Client: Which surface of the target does the binder cover?

Consultant: A mostly helical face, with adjoining loops, that mixes hydrophobic and acidic side chains. The target is an acyl carrier protein from an unclassified Candidatus Omnitrophota bacterium, and the binder is a nanobody. Every structure and outcome here is a computational prediction, with no assay behind it.

Client: I'll number each chain sequentially, without an antibody scheme.

Target: MAAIKTENLEKELRSLIAEIIEVEEEKITLDASFVEDLGMDSMMALEILAAIEKKYKLRVPEEHLTKITNLKQVLNTTKEFLGKK

Starting nanobody: QVQLVESGGGSVQAGGSLRLSCAASGKLSDIETYGWFRQAPGKEREGVAALRLSSGGTYYADSVKGRFTVSLDNAKNTVYLQMNSLKPEDTALYYCAAMPFGKDSDGEDYLKFYWGQGTQVTVSA

In silico complex, binder last:
């Protein structure tokens, strides 16, 4: 089967994050701060990690919750753990 | 500075119940969410349940939904985890966490948890 392409993963993650934070997808740029720009709180960060684990059938140690800061960091972290699958 | 002290762990047979407590003290004004995490031997720590202070909203991992309930006594600053229908797979060291957002000395956003020392839960088949 074809590997997940970076652009497809980015689109999927943007949609998932937008639903949890309750913002329009257009506001989730690669560098937009989830906390300062988009209003994410610590519970939403946990929900995002859990949703990623469920969607991609991954296990991501919670020490990586510190990476739930913007879309670029989430994308990089998710790619890292997809490569270990 | 936040201190968290867990209690209520122990040994129980499968199907049994336990209630964990987490007493919080210190500078609690910045805490947005209290959470319960667990770590079984040889496994990574995982989120189990959380409670958002502003709304009372809750989160549960799929593996514990319907069996575990998180709650807060605001007067005592104590978070509880009621664990029912316990299974051997629930055996783990359970940690209470206080989950603020903050900035480091450079003004960068980060998520930093305050952790308790953990309380052991052992469920026998």
């Amino acid at each position: 089967m074809a590997a997940i392409k970076t652009e497809n993963l980015e689109k999927e993650l943007r949609s998932l994050i937008a639903e949890i934070i309750e913002v329009e997808e257009e506001k989730i740029t690669l560098d937009a701060s989830f906390v300062e720009d988009l209003g994410m709180d610590s519970m939403m960060a946990l929900e995002i990690l859990a949703a990623i684990e469920k969607k991609y059938k991954l296990r991501v140690p919670e020490e990586h919750l510190t990476k739930i800061t913007n879309l670029k960091q989430v994308l990089n972290t998710t790619k890292e753990f997809l490569g270990k699958k | 500075q936040v201190q968290l002290v867990e209690s209520g762990g122990g040994s129980v047979q499968a199907g049994g119940s336990l209630r964990l407590s987490c007493a919080a003290s210190g500078k609690l004004s910045d805490i947005e969410t209290y959470g319960w995490f667990r770590q079984a031997p040889g496994k990574e720590r995982e989120g189990v349940a959380a409670l958002r202070l502003s709304s009372g909203g809750t989160y549960y991992a799929d593996s514990v939904k319907g069996r575990f309930t998180v709650s807060l006594d605001n007067a005592k600053n104590t978070v509880y985890l009621q664990m029912n229908s316990l299974k051997p797979e629930d055996t783990a060291l359970y940690y209470c966490a206080a989950m603020p957002f903050g900035k480091d000395s450079d003004g960068e956003d980060y998520l930093k948890f305050y952790w308790g020392q953990g309380t052991q839960v052992t469920v026998s088949a």

The first trial is Phe113→Thr in the binder's CDR3, where the ring rests against target Leu65.

Consultant: Predicted binding is sharply reduced, and no reliable pose emerges. A small, polar threonine probably makes a poor neighbor for that leucine.

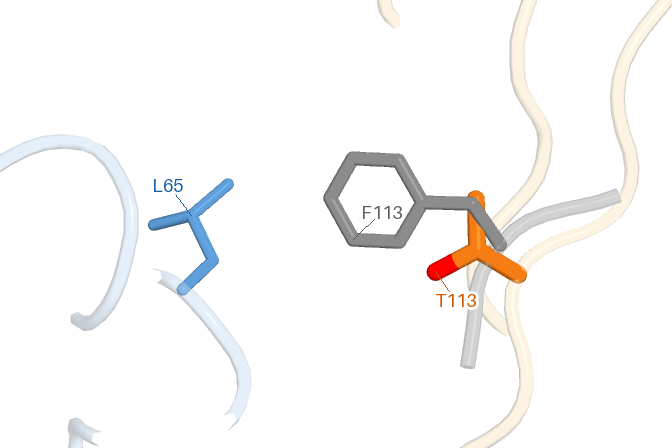
Phe113→Thr laid onto the earlier pose beside target Leu65, with the old side chain gray, the new one orange and target residues blue. Throughout, dashed lines are the polar contacts of just the one model drawn; only those that persist from model to model count as bonds in the text.

Client: What about Glu32→Gln in CDR1? The glutamate lies against target Asp41 and hydrogen-bonds to the backbone of target Ser42.

Consultant: Computed binding goes up, and this becomes the parent, the best design so far and the base for further changes. Glutamine keeps both contacts and adds a hydrogen bond to Ser42. Removing a negative charge beside an aspartate likely helps too.

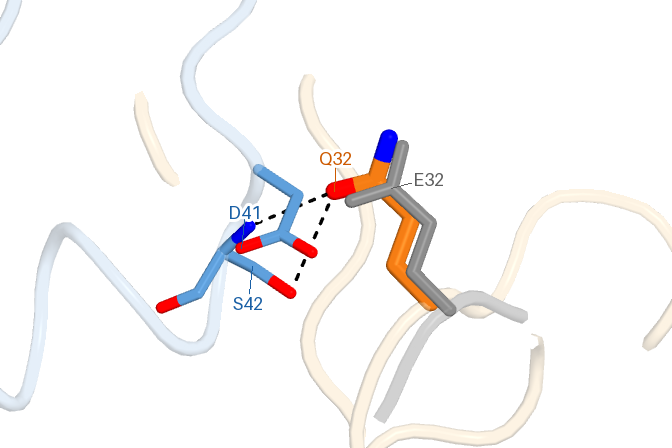
Glu32→Gln with target Asp41 and Ser42.

Client: And Asp109→Pro in CDR3? The aspartate touches target Val35 and sits near target Glu36.

Consultant: That is a predicted gain, and it is carried forward. Proline leans on both residues without the charge repulsion, and may stiffen the loop, although binder Glu108 now lies near Glu36.

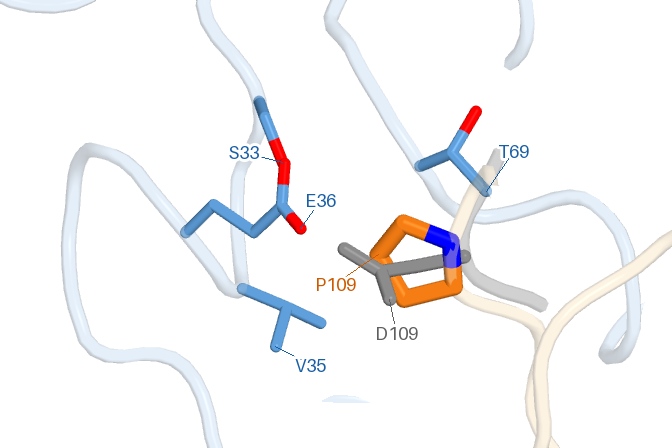
Asp109→Pro with target Ser33, Val35, Glu36 and Thr69.

Client: Next is Phe101→Tyr/Phe113→Ile, both in CDR3. Phe101 contacts target Val35, Met40, Asp41 and Ser42, while Phe113 meets target Leu65.

Consultant: Predicted binding is improved, so both changes join the parent. Tyrosine keeps those contacts except Met40, and isoleucine, still hydrophobic, only grazes Leu65. This trial alone cannot divide the credit.

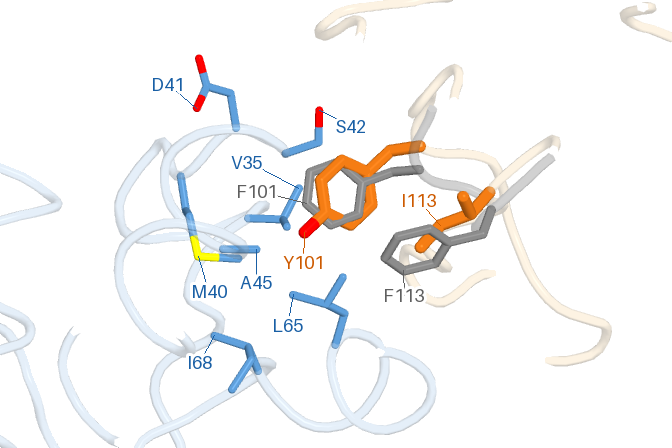
Phe101→Tyr/Phe113→Ile with target residues including Val35, Asp41, Ser42 and Leu65.

Client: How does Leu51→Arg fare in CDR2? The leucine hardly reaches target Met43.

Consultant: Predicted binding is essentially unchanged, and the parent stays. Arginine is just as remote, so its charge probably has little to act on.

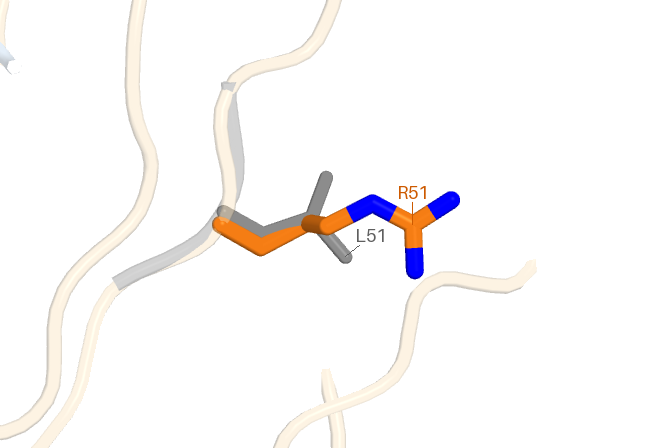
Leu51→Arg, with no target residue near enough to draw.

Client: Take Gly57→Met/Met99→Trp. Gly57 in CDR2 skirts target Met43, and Met99 in CDR3 lies against target Ser42, hydrogen-bonding to it through its own backbone.

Consultant: The pair brings a large predicted loss, with no dependable pose. Tryptophan may be too bulky beside Ser42, but neither change is tested alone.

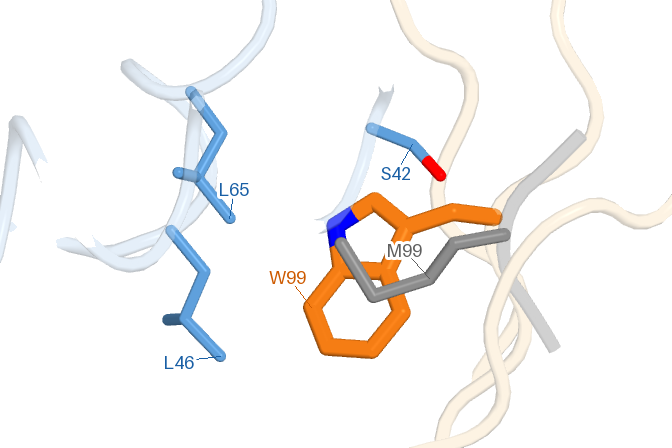
Met99→Trp with target Ser42, Leu46 and Leu65.

Client: What of Leu51→Lys/Tyr101→Asn? Leu51 is on the fringe of target Met43, and Tyr101 covers target Val35, Asp41 and Ser42.

Consultant: This is expected to be a much weaker binder. Asparagine hydrogen-bonds to the backbone of target Met40 and Ser42 but loses Val35, while lysine stays peripheral. The missing ring is the likelier cause, since arginine at 51 makes little difference.

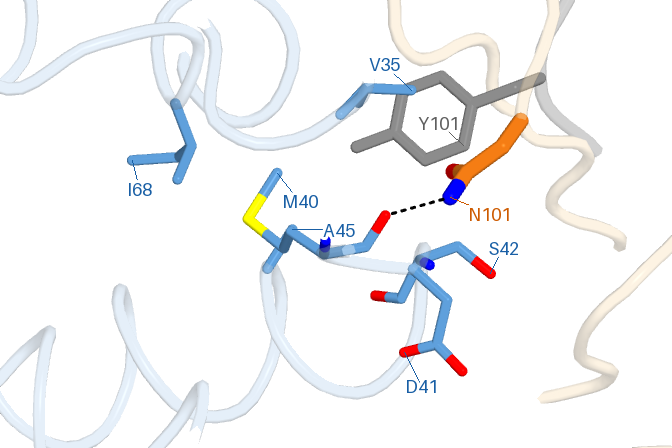
Tyr101→Asn with target residues including Val35, Met40, Asp41 and Ser42.

Client: Then Tyr59→Met/Pro109→His. Tyr59 in CDR2 rests on target Leu46 and Ala50, and Pro109 on target Val35 and Glu36.

Consultant: Computed binding goes down. Methionine keeps Leu46 and trades Ala50 for target Met43 and Glu47. Histidine adds a hydrogen bond to Glu36, but binder Lys103 loses its salt bridge there. That exchange may be a poor one, though either change could be responsible.

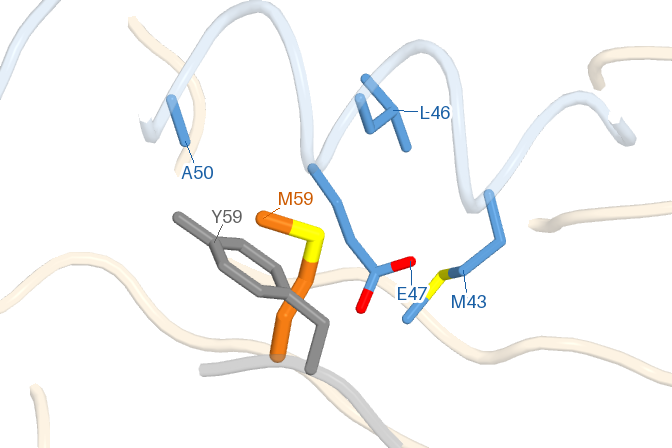
Tyr59→Met with target Met43, Leu46, Glu47 and Ala50.

Client: And Tyr101→Val/Gly107→Pro in CDR3? The tyrosine spans target Val35, Asp41 and Ser42, and the glycine just brushes target Glu36.

Consultant: Together they are predicted to be very damaging, leaving the pose uncertain. Valine may be too short to replace the ring, or proline may distort the loop.

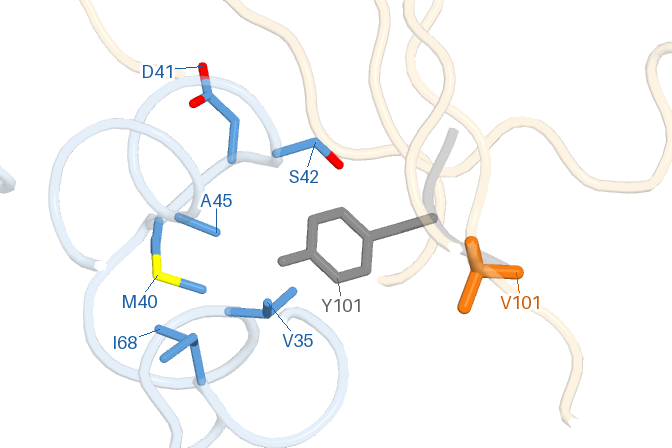
Tyr101→Val with target residues including Val35, Asp41 and Ser42.

Client: What does Gly57→Ser do, given the glycine's faint contact with target Met43?

Consultant: It is predicted to be tolerated, with no real gain, so the parent stands. Serine is equally marginal to the interface, and there seems to be room for it.

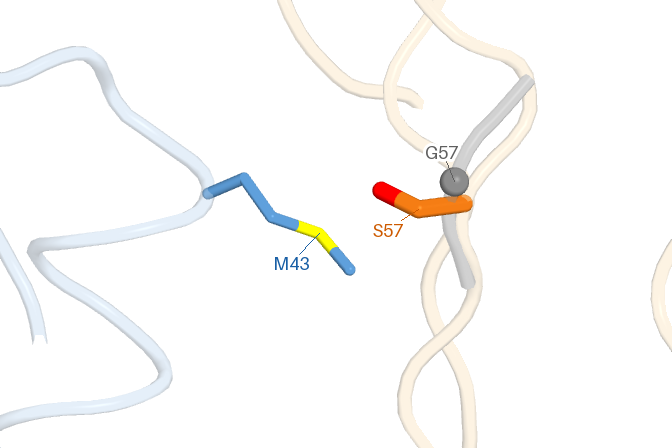
Gly57→Ser with target Met43.

Client: Consider Thr33→Tyr/Glu108→His. Thr33 in CDR1 hydrogen-bonds to target Ser42 and the backbone of target Met43, and also nestles against Met43. Glu108 in CDR3 is near the similarly charged target Glu36.

Consultant: Predicted binding is greatly reduced, and no trustworthy pose remains. Any relief from removing the charge is plausibly outweighed by forcing a ring into threonine's place, though the two effects are not separated.

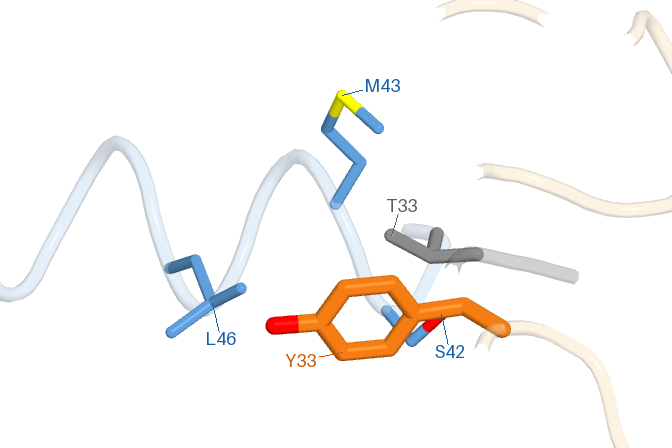
Thr33→Tyr with target Ser42, Met43 and Leu46.

Client: How about Gln32→Thr? The glutamine touches target Asp41 and makes two hydrogen bonds to target Ser42.

Consultant: The predicted loss is large. Threonine keeps one bond to Ser42 but loses the backbone bond and the Asp41 contact. Being neutral and polar is apparently not enough without glutamine's reach.

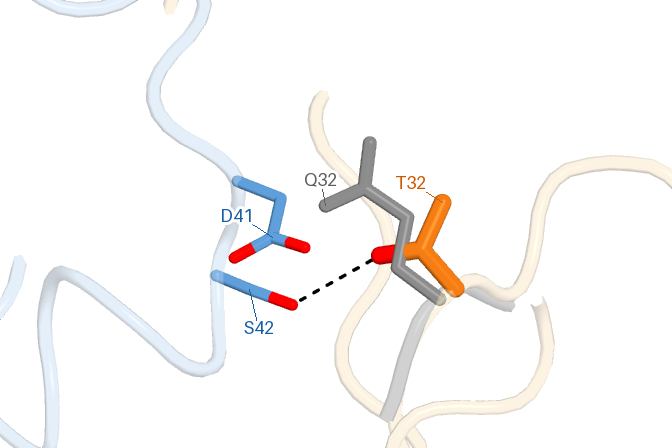
Gln32→Thr with target Asp41 and Ser42.

Client: Next, Thr33→Ile/Tyr101→Met. The threonine bonds to target Ser42 and Met43, and the tyrosine sits over target Val35, Asp41 and Ser42.

Consultant: Computed binding goes down steeply, with no credible placement on the target. Isoleucine lacks threonine's hydroxyl and methionine lacks the ring, and either could account for it.

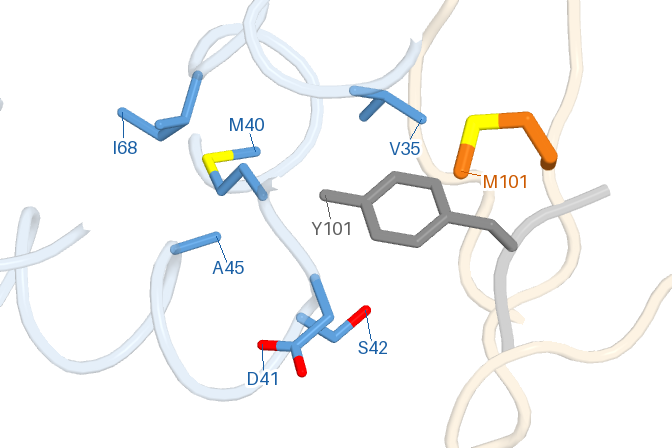
Tyr101→Met with target residues including Val35, Asp41 and Ser42.

Client: And Gly57→Asp, where the glycine lies at the edge of target Met43?

Consultant: Predicted binding is about the same, and the change is not kept. Aspartate scarcely meets Met43 either, which suggests this spot is too peripheral for its charge to matter.

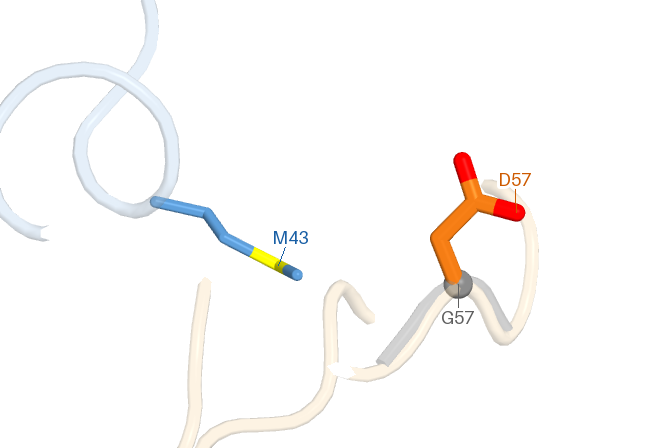
Gly57→Asp with target Met43.

Client: What about Ala50→Leu in the binder's CDR2? The alanine makes only slight contact with target Met43 and Leu46.

Consultant: Expect a much weaker binder. Leucine does press against both residues, but binder Met99 shifts its packing from target Ser42 to Leu46. The extra bulk may crowd the interface, so more hydrophobic contact need not help.

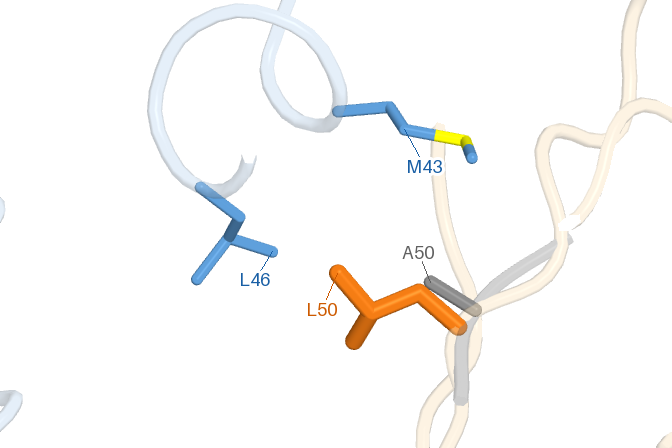
Ala50→Leu with target Met43 and Leu46.

Client: Now Thr33→Asp, replacing the threonine that bonds to target Ser42 and Met43.

Consultant: It is predicted to be highly damaging. The pose shifts, and aspartate bonds to Ser42 but leaves Met43 and lies against target Asp41. Binder Gln32 loses its contacts with Asp41 and Ser42. The likely cost is a disrupted hydrogen-bond network plus two adjacent acids.

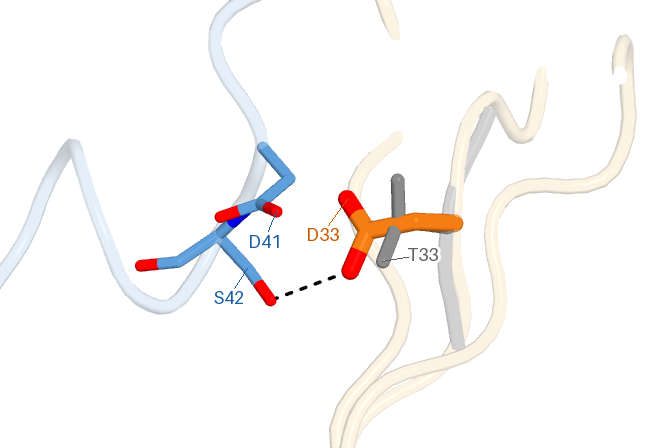
Thr33→Asp with target Asp41 and Ser42, the old binder laid onto the new pose.

Client: How does Leu111→Tyr fare in CDR3? The leucine contacts target Leu65.

Consultant: Predicted binding is heavily reduced, and the complex cannot be placed with confidence. A longer, rigid ring with a polar tip may not fit where leucine does.

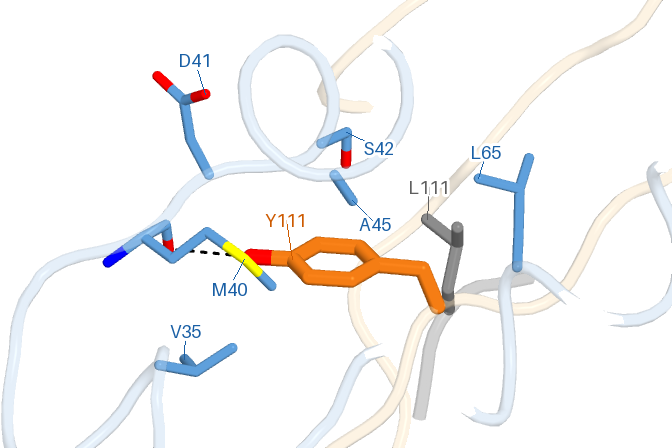
Leu111→Tyr with target residues including Val35, Ser42, Ala45 and Leu65.

Client: And Tyr101→Phe, restoring the original ring where tyrosine meets target Val35, Asp41 and Ser42?

Consultant: That gives a predicted loss. Phenylalanine keeps those contacts and regains target Met40, while binder Met99 stops packing against Ser42. This isolates a benefit from tyrosine in the parent, though no contact of its hydroxyl explains why.

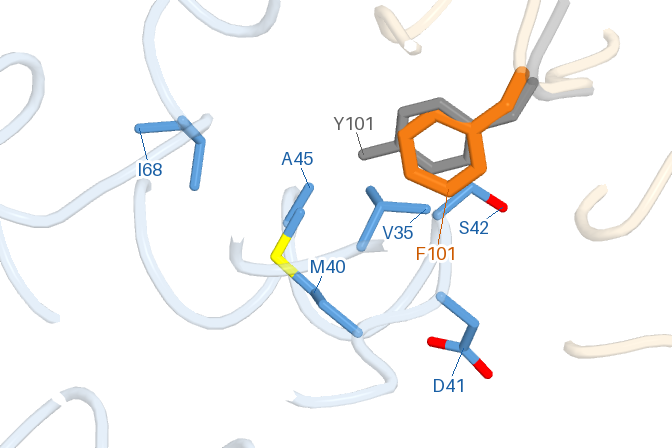
Tyr101→Phe with target residues including Val35, Met40, Asp41 and Ser42.

Client: What about Thr33→Tyr/Tyr101→His? Again the threonine holds target Ser42 and Met43, and the tyrosine covers target Val35, Asp41 and Ser42.

Consultant: Computed binding goes far down, without a convincing pose. Both variants with tyrosine at 33 behave this way, which hints at crowding there, but histidine's smaller ring could contribute.

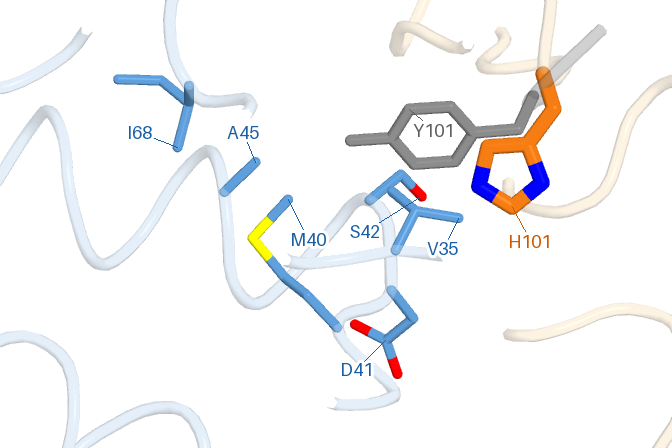
Tyr101→His with target residues including Val35, Asp41 and Ser42.

Client: Which design is best overall?

Consultant: The one carrying Glu32→Gln/Phe101→Tyr/Asp109→Pro/Phe113→Ile. It is expected to be a much stronger binder than the start, although its modelled interface is only moderately certain.

Its sequence: QVQLVESGGGSVQAGGSLRLSCAASGKLSDIQTYGWFRQAPGKEREGVAALRLSSGGTYYADSVKGRFTVSLDNAKNTVYLQMNSLKPEDTALYYCAAMPYGKDSDGEPYLKIYWGQGTQVTVSA

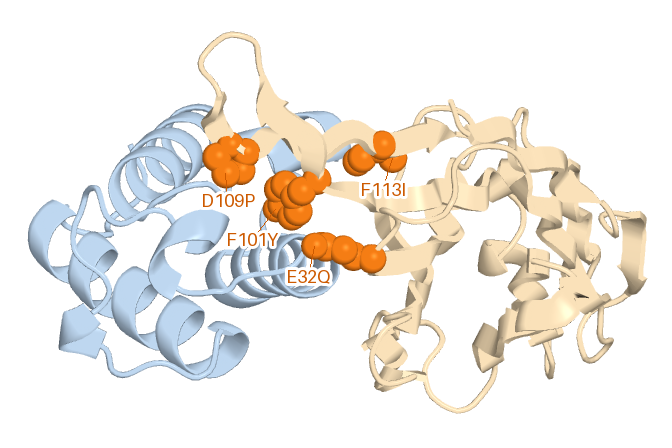
The final complex, target pale blue and binder pale orange, with side chains that differ from the start as orange spheres.

Client: So what does this target want from a binder?

Consultant: The predictions favor a close polar fit around target Asp41, Ser42 and Met43, with a long, neutral glutamine at binder position 32 and a small, hydroxyl-bearing threonine at 33. They prefer tyrosine at 101 over target Val35, and proline at 109 beside target Glu36. Near target Leu65 they suit leucine at 111 and a hydrophobic residue at 113, while binder position 50 is best left small.

The best design also keeps binder Met99 on target Ser42 and binder Tyr59 on target Leu46, each changed only alongside another residue. Its salt bridges from binder Arg45, Arg52, Asp62 and Lys103 to target Glu62, Asp41, Lys54 and Glu36, respectively, are never tested directly. Binder positions 51 and 57 accept the single changes tried but offer no predicted gain.

The predictions argue against acids at binder positions 32, 33 and 109, extra bulk at 50 or 111 and probably 33, and threonine at 32 or 113. Paired changes also caution against giving up the tyrosine ring at 101.